Interviewer: A methionine at the very tip of the target's chain sits within this binding site. The target is a nuclear transport factor 2 family protein from Macrococcus, and the binder is a nanobody, each numbered sequentially along its chain.

Target: MSYVHLLAAWQHQDLEEVKSLIDENVIATLVHPDGLVSNLSYEGLVDFFHERFSRQQDWNFEIIYKTERDTQSIVIMKMTREDKDFNGVDSPSLSLLTFNMSEGVNKLIRAHFELGLNQ

Starting nanobody: QVQLQESGGGLVQAGGSLRLSCTTSGLTFDIVDMSWFRQAPGEEREFVGAISAESGRTDYADSVKGRFTISRDNAKNTFYLQMNSLKTEDTAVYYCAAIVREVGSRPRDKIYWGQGTQVTVSS

The two are predicted to dock like this:
């Protein structure tokens, strides 16, 4: 499904490929570990990925739920990342991702991230 | 160990047909979502289509819709890409990809790729 392409780009930390998979009108919400909320547009979401890709690390995804609504695909997943040298595993984060699948378009149109989870 | 192996690529004339296979091992075939991608030289990797393990629904890129069909054969642990009415623009290395739940101390889903098979469509 459409989420596979984005996760592949994410796992490879390929920023240009990730950028190509985000709708320019995307709406993204980022809830920080301290509870502060950032609302991100396309450029802000690209900056989020750019910052996350600044280190070599292994991304681990756990798909919790997948569903579809009309022309949209929705994926909920937990994410962790490990330092290449196993210096530690970051606190888990939760992602809710919505893709537009209309007419073969596989673009991320909405994202919600919860960072700094205990488990 | 999870392995995906594409086969069936080759040289074909425009308007022709070709069937690619993605043979899998080391995974639970019945529960795996499968996707096909392609990449031409100097181009970004392009989504071609996917099949959902749960629903059996297929989804295709606009550039191939109506010409390409994805199917599966559970007895052979194999996914197929049937390519009809081929165009020179379909020339690329074709890859299959799957997301597989890894067994271990913590659950995680990993994306596995095949090595690719070349498809060349001559005019």
């Amino acid at each position: 499904m459409s989420y596979v392409h984005l996760l592949a780009a994410w796992q490879h930390q390929d920023l240009e490929e990730v950028k190509s998979l985000i709708d320019e009108n995307v709406i993204a919400t980022l809830v920080h570990p301290d509870g502060l909320v950032s609302n991100l547009s396309y450029e802000g979401l690209v900056d989020f990925f750019h910052e996350r890709f600044s280190r070599q690390q292994d991304w681990n995804f756990e798909i919790i739920y997948k569903t579809e609504r009309d022309t949209q695909s929705i994926v909920i997943m937990k994410m962790t990342r490990e330092d290449k040298d196993f210096n530690g595993v970051d606190s888990p984060s939760l992602s809710l991702l919505t893709f537009n699948m209309s007419e073969g378009v596989n673009k991320l149109i909405r994202a919600h991230f919860e960072l700094g989870l205990n488990q | 160990q999870v392995q995906l192996q594409e086969s069936g690529g080759g040289l074909v004339q425009a308007g022709g047909s070709l069937r690619l296979s993605c043979t899998t091992s080391g995974l639970t075939f019945d529960i795996v979502d499968m996707s096909w991608f392609r990449q031409a030289p100097g181009e970004e990797r392009e989504f071609v289509g996917a099949i959902s393990a749960e629903s059996g629904r297929t989804d295709y890129a606009d550039s191939v819709k109506g010409r390409f069909t994805i199917s599966r054969d559970n007895a052979k642990n194999t996914f197929y890409l049937q390519m009809n009415s081929l165009k020179t623009e379909d020339t690329a290395v074709y890859y299959c990809a799957a997301i597989v739940r890894e067994v271990g101390s913590r659950p995680r889903d990993k994306i596995y790729w095949g090595q690719g098979t070349q498809v060349t469509v001559s005019s």

What surrounds that methionine?

Designer: The target's M1 leads into a helix bearing Y3, V4, L7, A8 and Q11, beside a strand carrying N60 through I63. The nanobody's CDR3 loop spans both. All structures and outcomes here are computed, with none measured in a laboratory.

Interviewer: What does R108T do in CDR3?

Designer: Predicted affinity is about unchanged, so the starting design remains the running best. Threonine still rests against the target's N60 but loses arginine's hydrogen bond to it, suggesting that bond matters little.

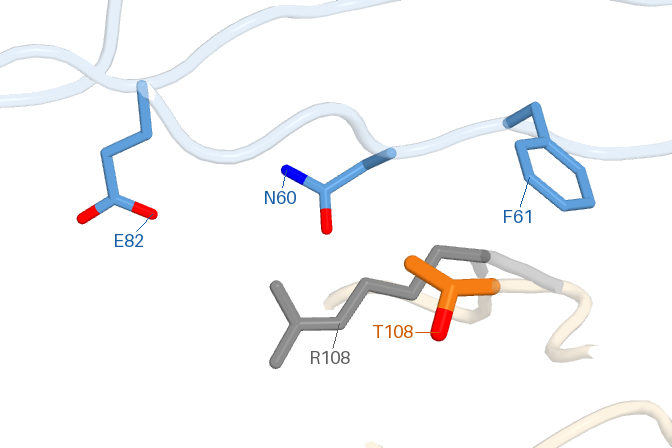
R108T near target N60, F61 and E82, with the old side chain gray, the new one orange and target residues blue. Only one of the repeated predictions is pictured each time, with dashes for its possible hydrogen bonds; only those that persist from model to model count as bonds in the text.

Interviewer: And I111V, further along the loop?

Designer: Predicted affinity rises, making this the running best. Valine keeps the contacts with target L7 and A8 and adds a backbone hydrogen bond to Q11. Binder R108 also gains a salt bridge to target E82, so the smaller side chain may let the loop settle differently.

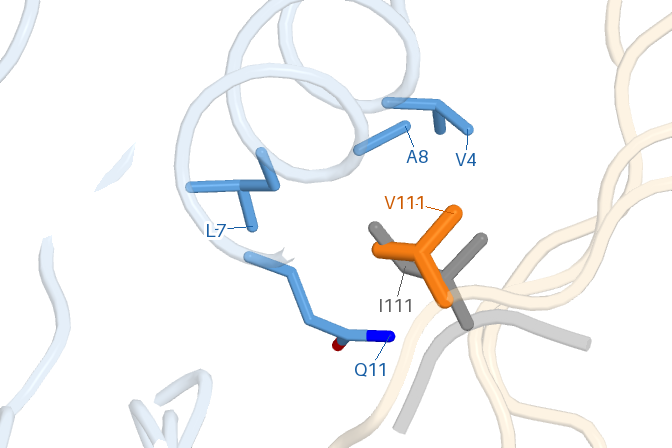
I111V beside target V4, L7, A8 and Q11.

Interviewer: What about D33V/I99L, in CDR1 and CDR3?

Designer: Predicted affinity is higher, and both are kept. Position 33 trades a hydrogen bond to target Y3 and a salt bridge to K66 for nonpolar contact with M1 and V4, while binder E54 takes over the bridge. Leucine keeps target Y3 and V4 and reaches I63. Hydrophobic packing plausibly helps, though neither substitution is isolated.

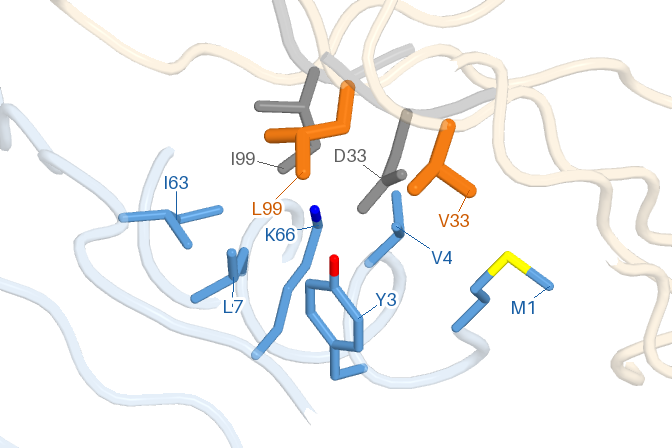
D33V/I99L among target M1, Y3, V4, I63 and K66.

Interviewer: How does A50N/S52T fare in CDR2?

Designer: Predicted affinity falls sharply. Both original residues touch target M1; asparagine still does, but threonine has no stable partner. Binder V33 loses M1 too, and E54 loses its salt bridge. The larger side chains may crowd the methionine.

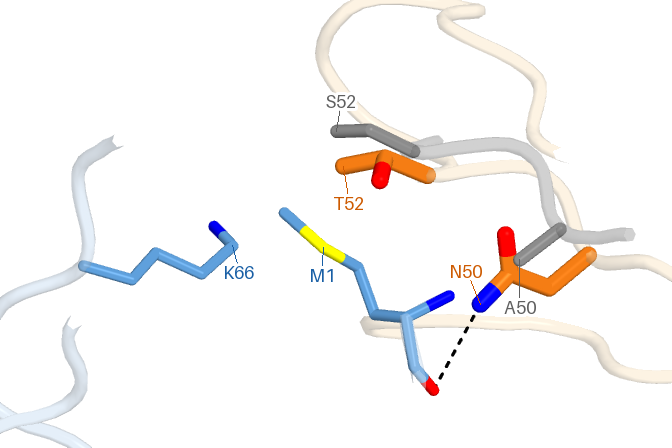
A50N/S52T near target M1 and K66.

Interviewer: And L99Y/R106K/K110S, all in CDR3?

Designer: Predicted affinity is far lower, and no reliable binding arrangement emerges. Tyrosine may be too bulky for leucine's place against target Y3, V4 and I63, and serine may be too short for lysine's hydrogen bonds to target W59 and N60. Binder R106 has no lasting contact beforehand. The cause can't be singled out.

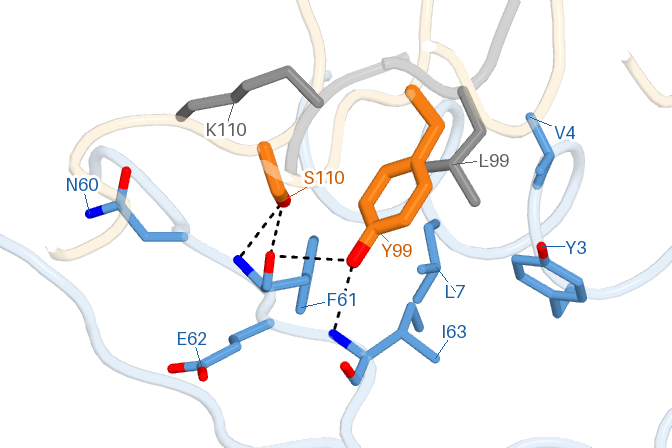
The L99Y/K110S substitutions near target Y3, V4, N60 and I63.

Interviewer: What happens with P107V in the same loop?

Designer: A large rise in predicted affinity makes it the running best. Proline only grazes target F61 and E62, whereas valine lies against E62. Valine favors an extended backbone, which may suit a loop running alongside a strand. Some contacts disappear elsewhere, including binder E54's salt bridge, so contacts alone don't explain the size of the gain.

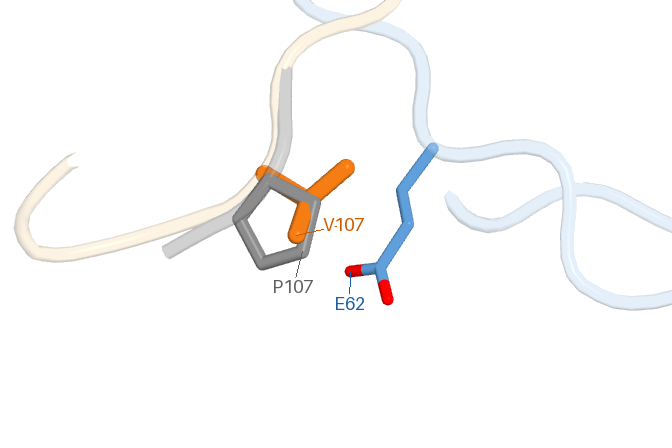
P107V beside target E62.

Interviewer: What about V32I/K110H/V111I?

Designer: Predicted affinity rises, and all three carry forward. Histidine adds a hydrogen bond to target Q11, which lysine only leans on in the preceding design. The restored isoleucine contacts target L7 and A8 instead of V4 and A8, keeping the backbone bond to Q11. In CDR1, position 32 just brushes target K66 either way. The new bond may contribute, but the credit belongs to the set.

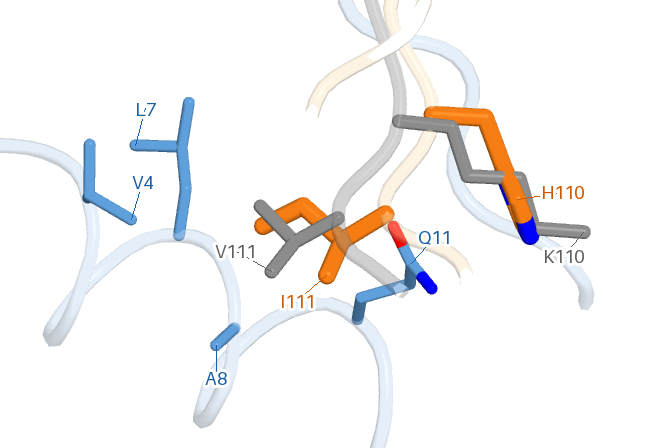
The K110H/V111I substitutions beside target V4, L7, A8 and Q11.

Interviewer: And V33N in CDR1?

Designer: Predicted affinity falls steeply, leaving no dependable model of the complex. Valine offers target M1 a nonpolar surface. Asparagine presumably suits it poorly, and also lacks the charge that lets the original aspartate pair with target K66.

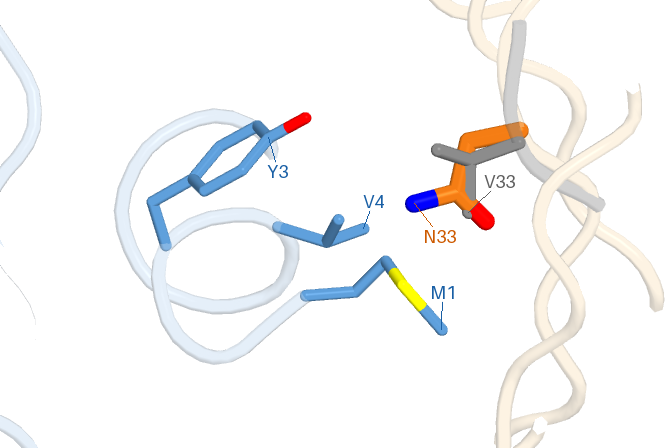
V33N laid onto the earlier design's pose, near target M1, Y3 and V4.

Interviewer: What does D109G do in CDR3?

Designer: Predicted affinity is much lower, with no trustworthy placement. Aspartate pairs backbone to backbone with target F61, and both touches I63 and hydrogen-bonds to its backbone. Glycine removes the side chain and probably loosens the loop.

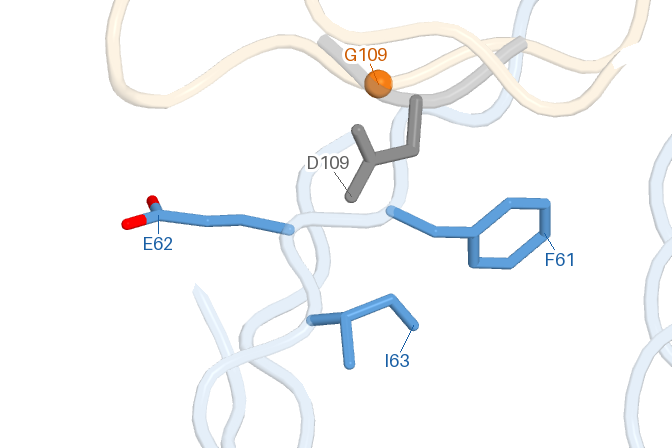
D109G beside target F61, E62 and I63.

Interviewer: How about S52T/R106V/V107T?

Designer: Predicted affinity falls a long way. Threonine 52 sits more firmly on target M1, position 106 loses faint contacts with target N60 and V89, and threonine 107 still meets target E62. Binder W113 loses target H12. These modest shifts don't account for so large a drop.

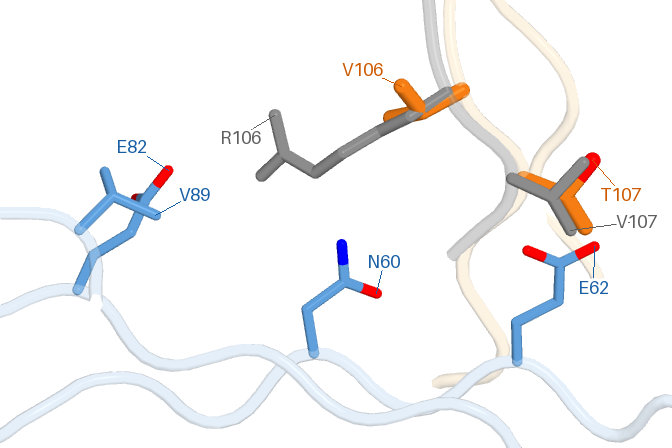
The R106V/V107T substitutions near target N60, E62, E82 and V89.

Interviewer: And D109Y?

Designer: Predicted affinity is far lower, and the nanobody binds in a different pose. Tyrosine lies against target V4, L7, A8 and F61, with backbone hydrogen bonds to Q11 and H12. Aspartate's bonds to the strand are gone, and the new packing apparently cannot replace them.

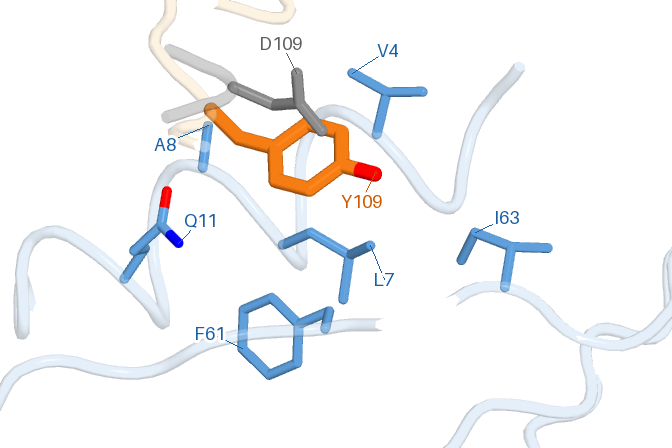
D109Y with the old binder laid onto the new pose, near target V4, L7, A8, Q11, F61 and I63.

Interviewer: What about R101D, also in CDR3?

Designer: Predicted affinity falls heavily, and the placement becomes uncertain. Arginine hydrogen-bonds to the backbone of target I63, probably at its carbonyl oxygen. A short, negative aspartate cannot donate that bond.

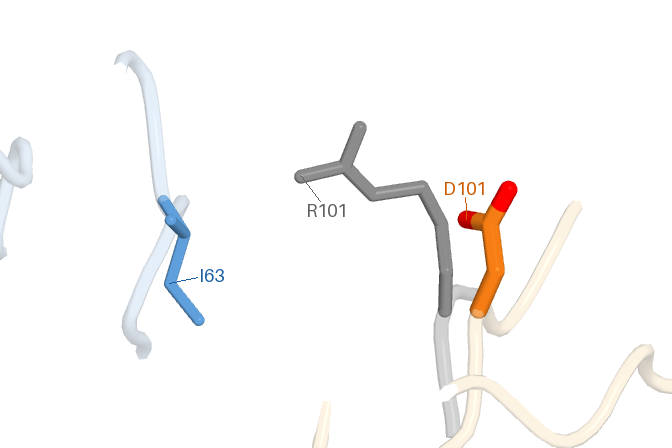
R101D laid onto the earlier design's pose, beside target I63.

Interviewer: And R101L?

Designer: Again predicted affinity is much lower, with no convincing complex. Leucine's side chain cannot bond to target I63 either, so the trouble seems to go beyond reversing a charge.

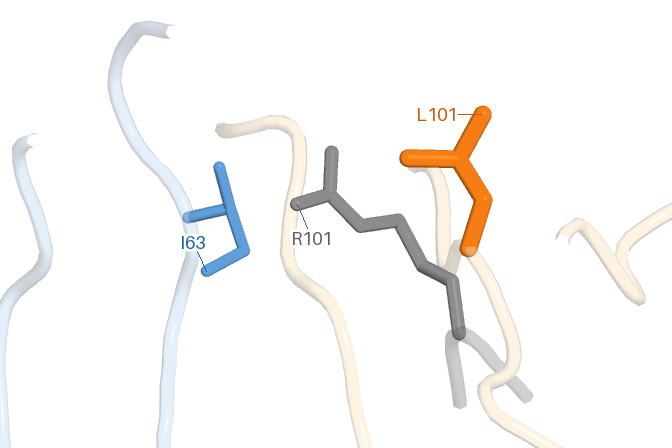
R101L beside target I63.

Interviewer: How does R101K/I111V fare?

Designer: It brings a steep fall in predicted affinity. Lysine keeps the charge but finds no steady partner, losing the bond to target I63. Valine retains target A8 and Q11 but loses L7. Since I111V helps in an earlier setting, I suspect the missing arginine, though this pair doesn't isolate it.

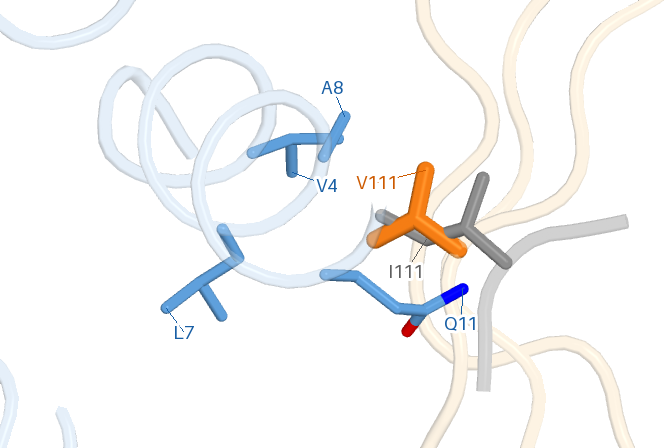
The I111V substitution beside target V4, L7, A8 and Q11.

Interviewer: And I32F/D109G/I111R?

Designer: Predicted affinity is far lower, and no credible pose forms. Phenylalanine adds bulk near target K66, arginine puts charge where isoleucine meets nonpolar target L7 and A8, and glycine removes the side chain beside target I63. D109G causes a large drop by itself, so the other two can't be judged.

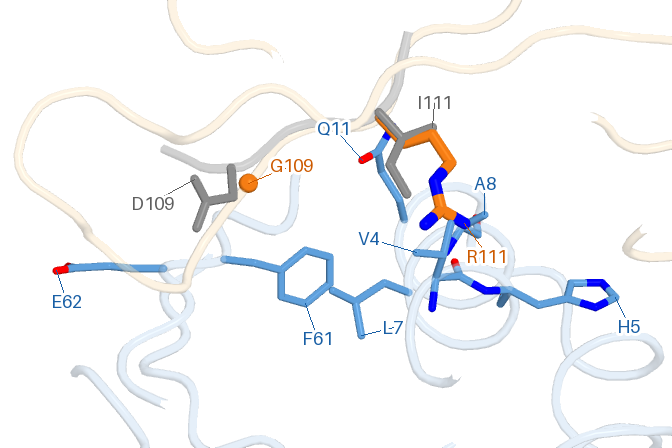
The D109G/I111R substitutions laid onto the earlier design's pose, near target L7, A8, Q11, F61 and E62.

Interviewer: Which design comes out best overall?

Designer: The one carrying V32I/D33V/I99L/P107V/K110H, with position 111 back at isoleucine. Its predicted affinity is far higher than the starting design's, and its interface is confidently modelled.

Final nanobody: QVQLQESGGGLVQAGGSLRLSCTTSGLTFDIIVMSWFRQAPGEEREFVGAISAESGRTDYADSVKGRFTISRDNAKNTFYLQMNSLKTEDTAVYYCAALVREVGSRVRDHIYWGQGTQVTVSS

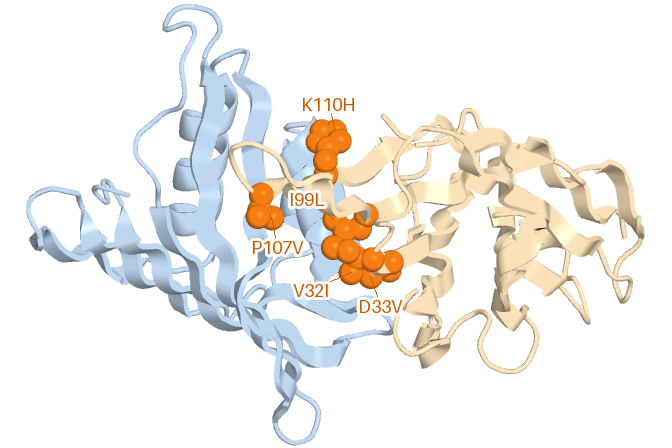
The final complex, with the target pale blue, the binder pale orange and side chains that differ from the start as orange spheres.

Interviewer: So what does this target want from a binder?

Designer: Along the target's strand, the predictions favor backbone hydrogen bonds: binder D109 to F61 and I63, and binder R101 to I63. Valine is preferred over proline at binder 107, against target E62, while 108 accepts arginine or threonine.

At the target's tip and helix, they favor moderate nonpolar side chains: valine at binder 33 for M1, leucine at 99 for Y3, and isoleucine or valine at 111 for L7 and A8. Histidine at 110 gives target Q11 a polar partner, although the choices at 99 and 110 are supported only in combination. Framework F37, F47 and W113 cover more of the helix.

The predictions argue against replacing binder R101 or D109, against asparagine at 33 and, more tentatively, against enlarging binder A50 and S52 beside the target's methionine.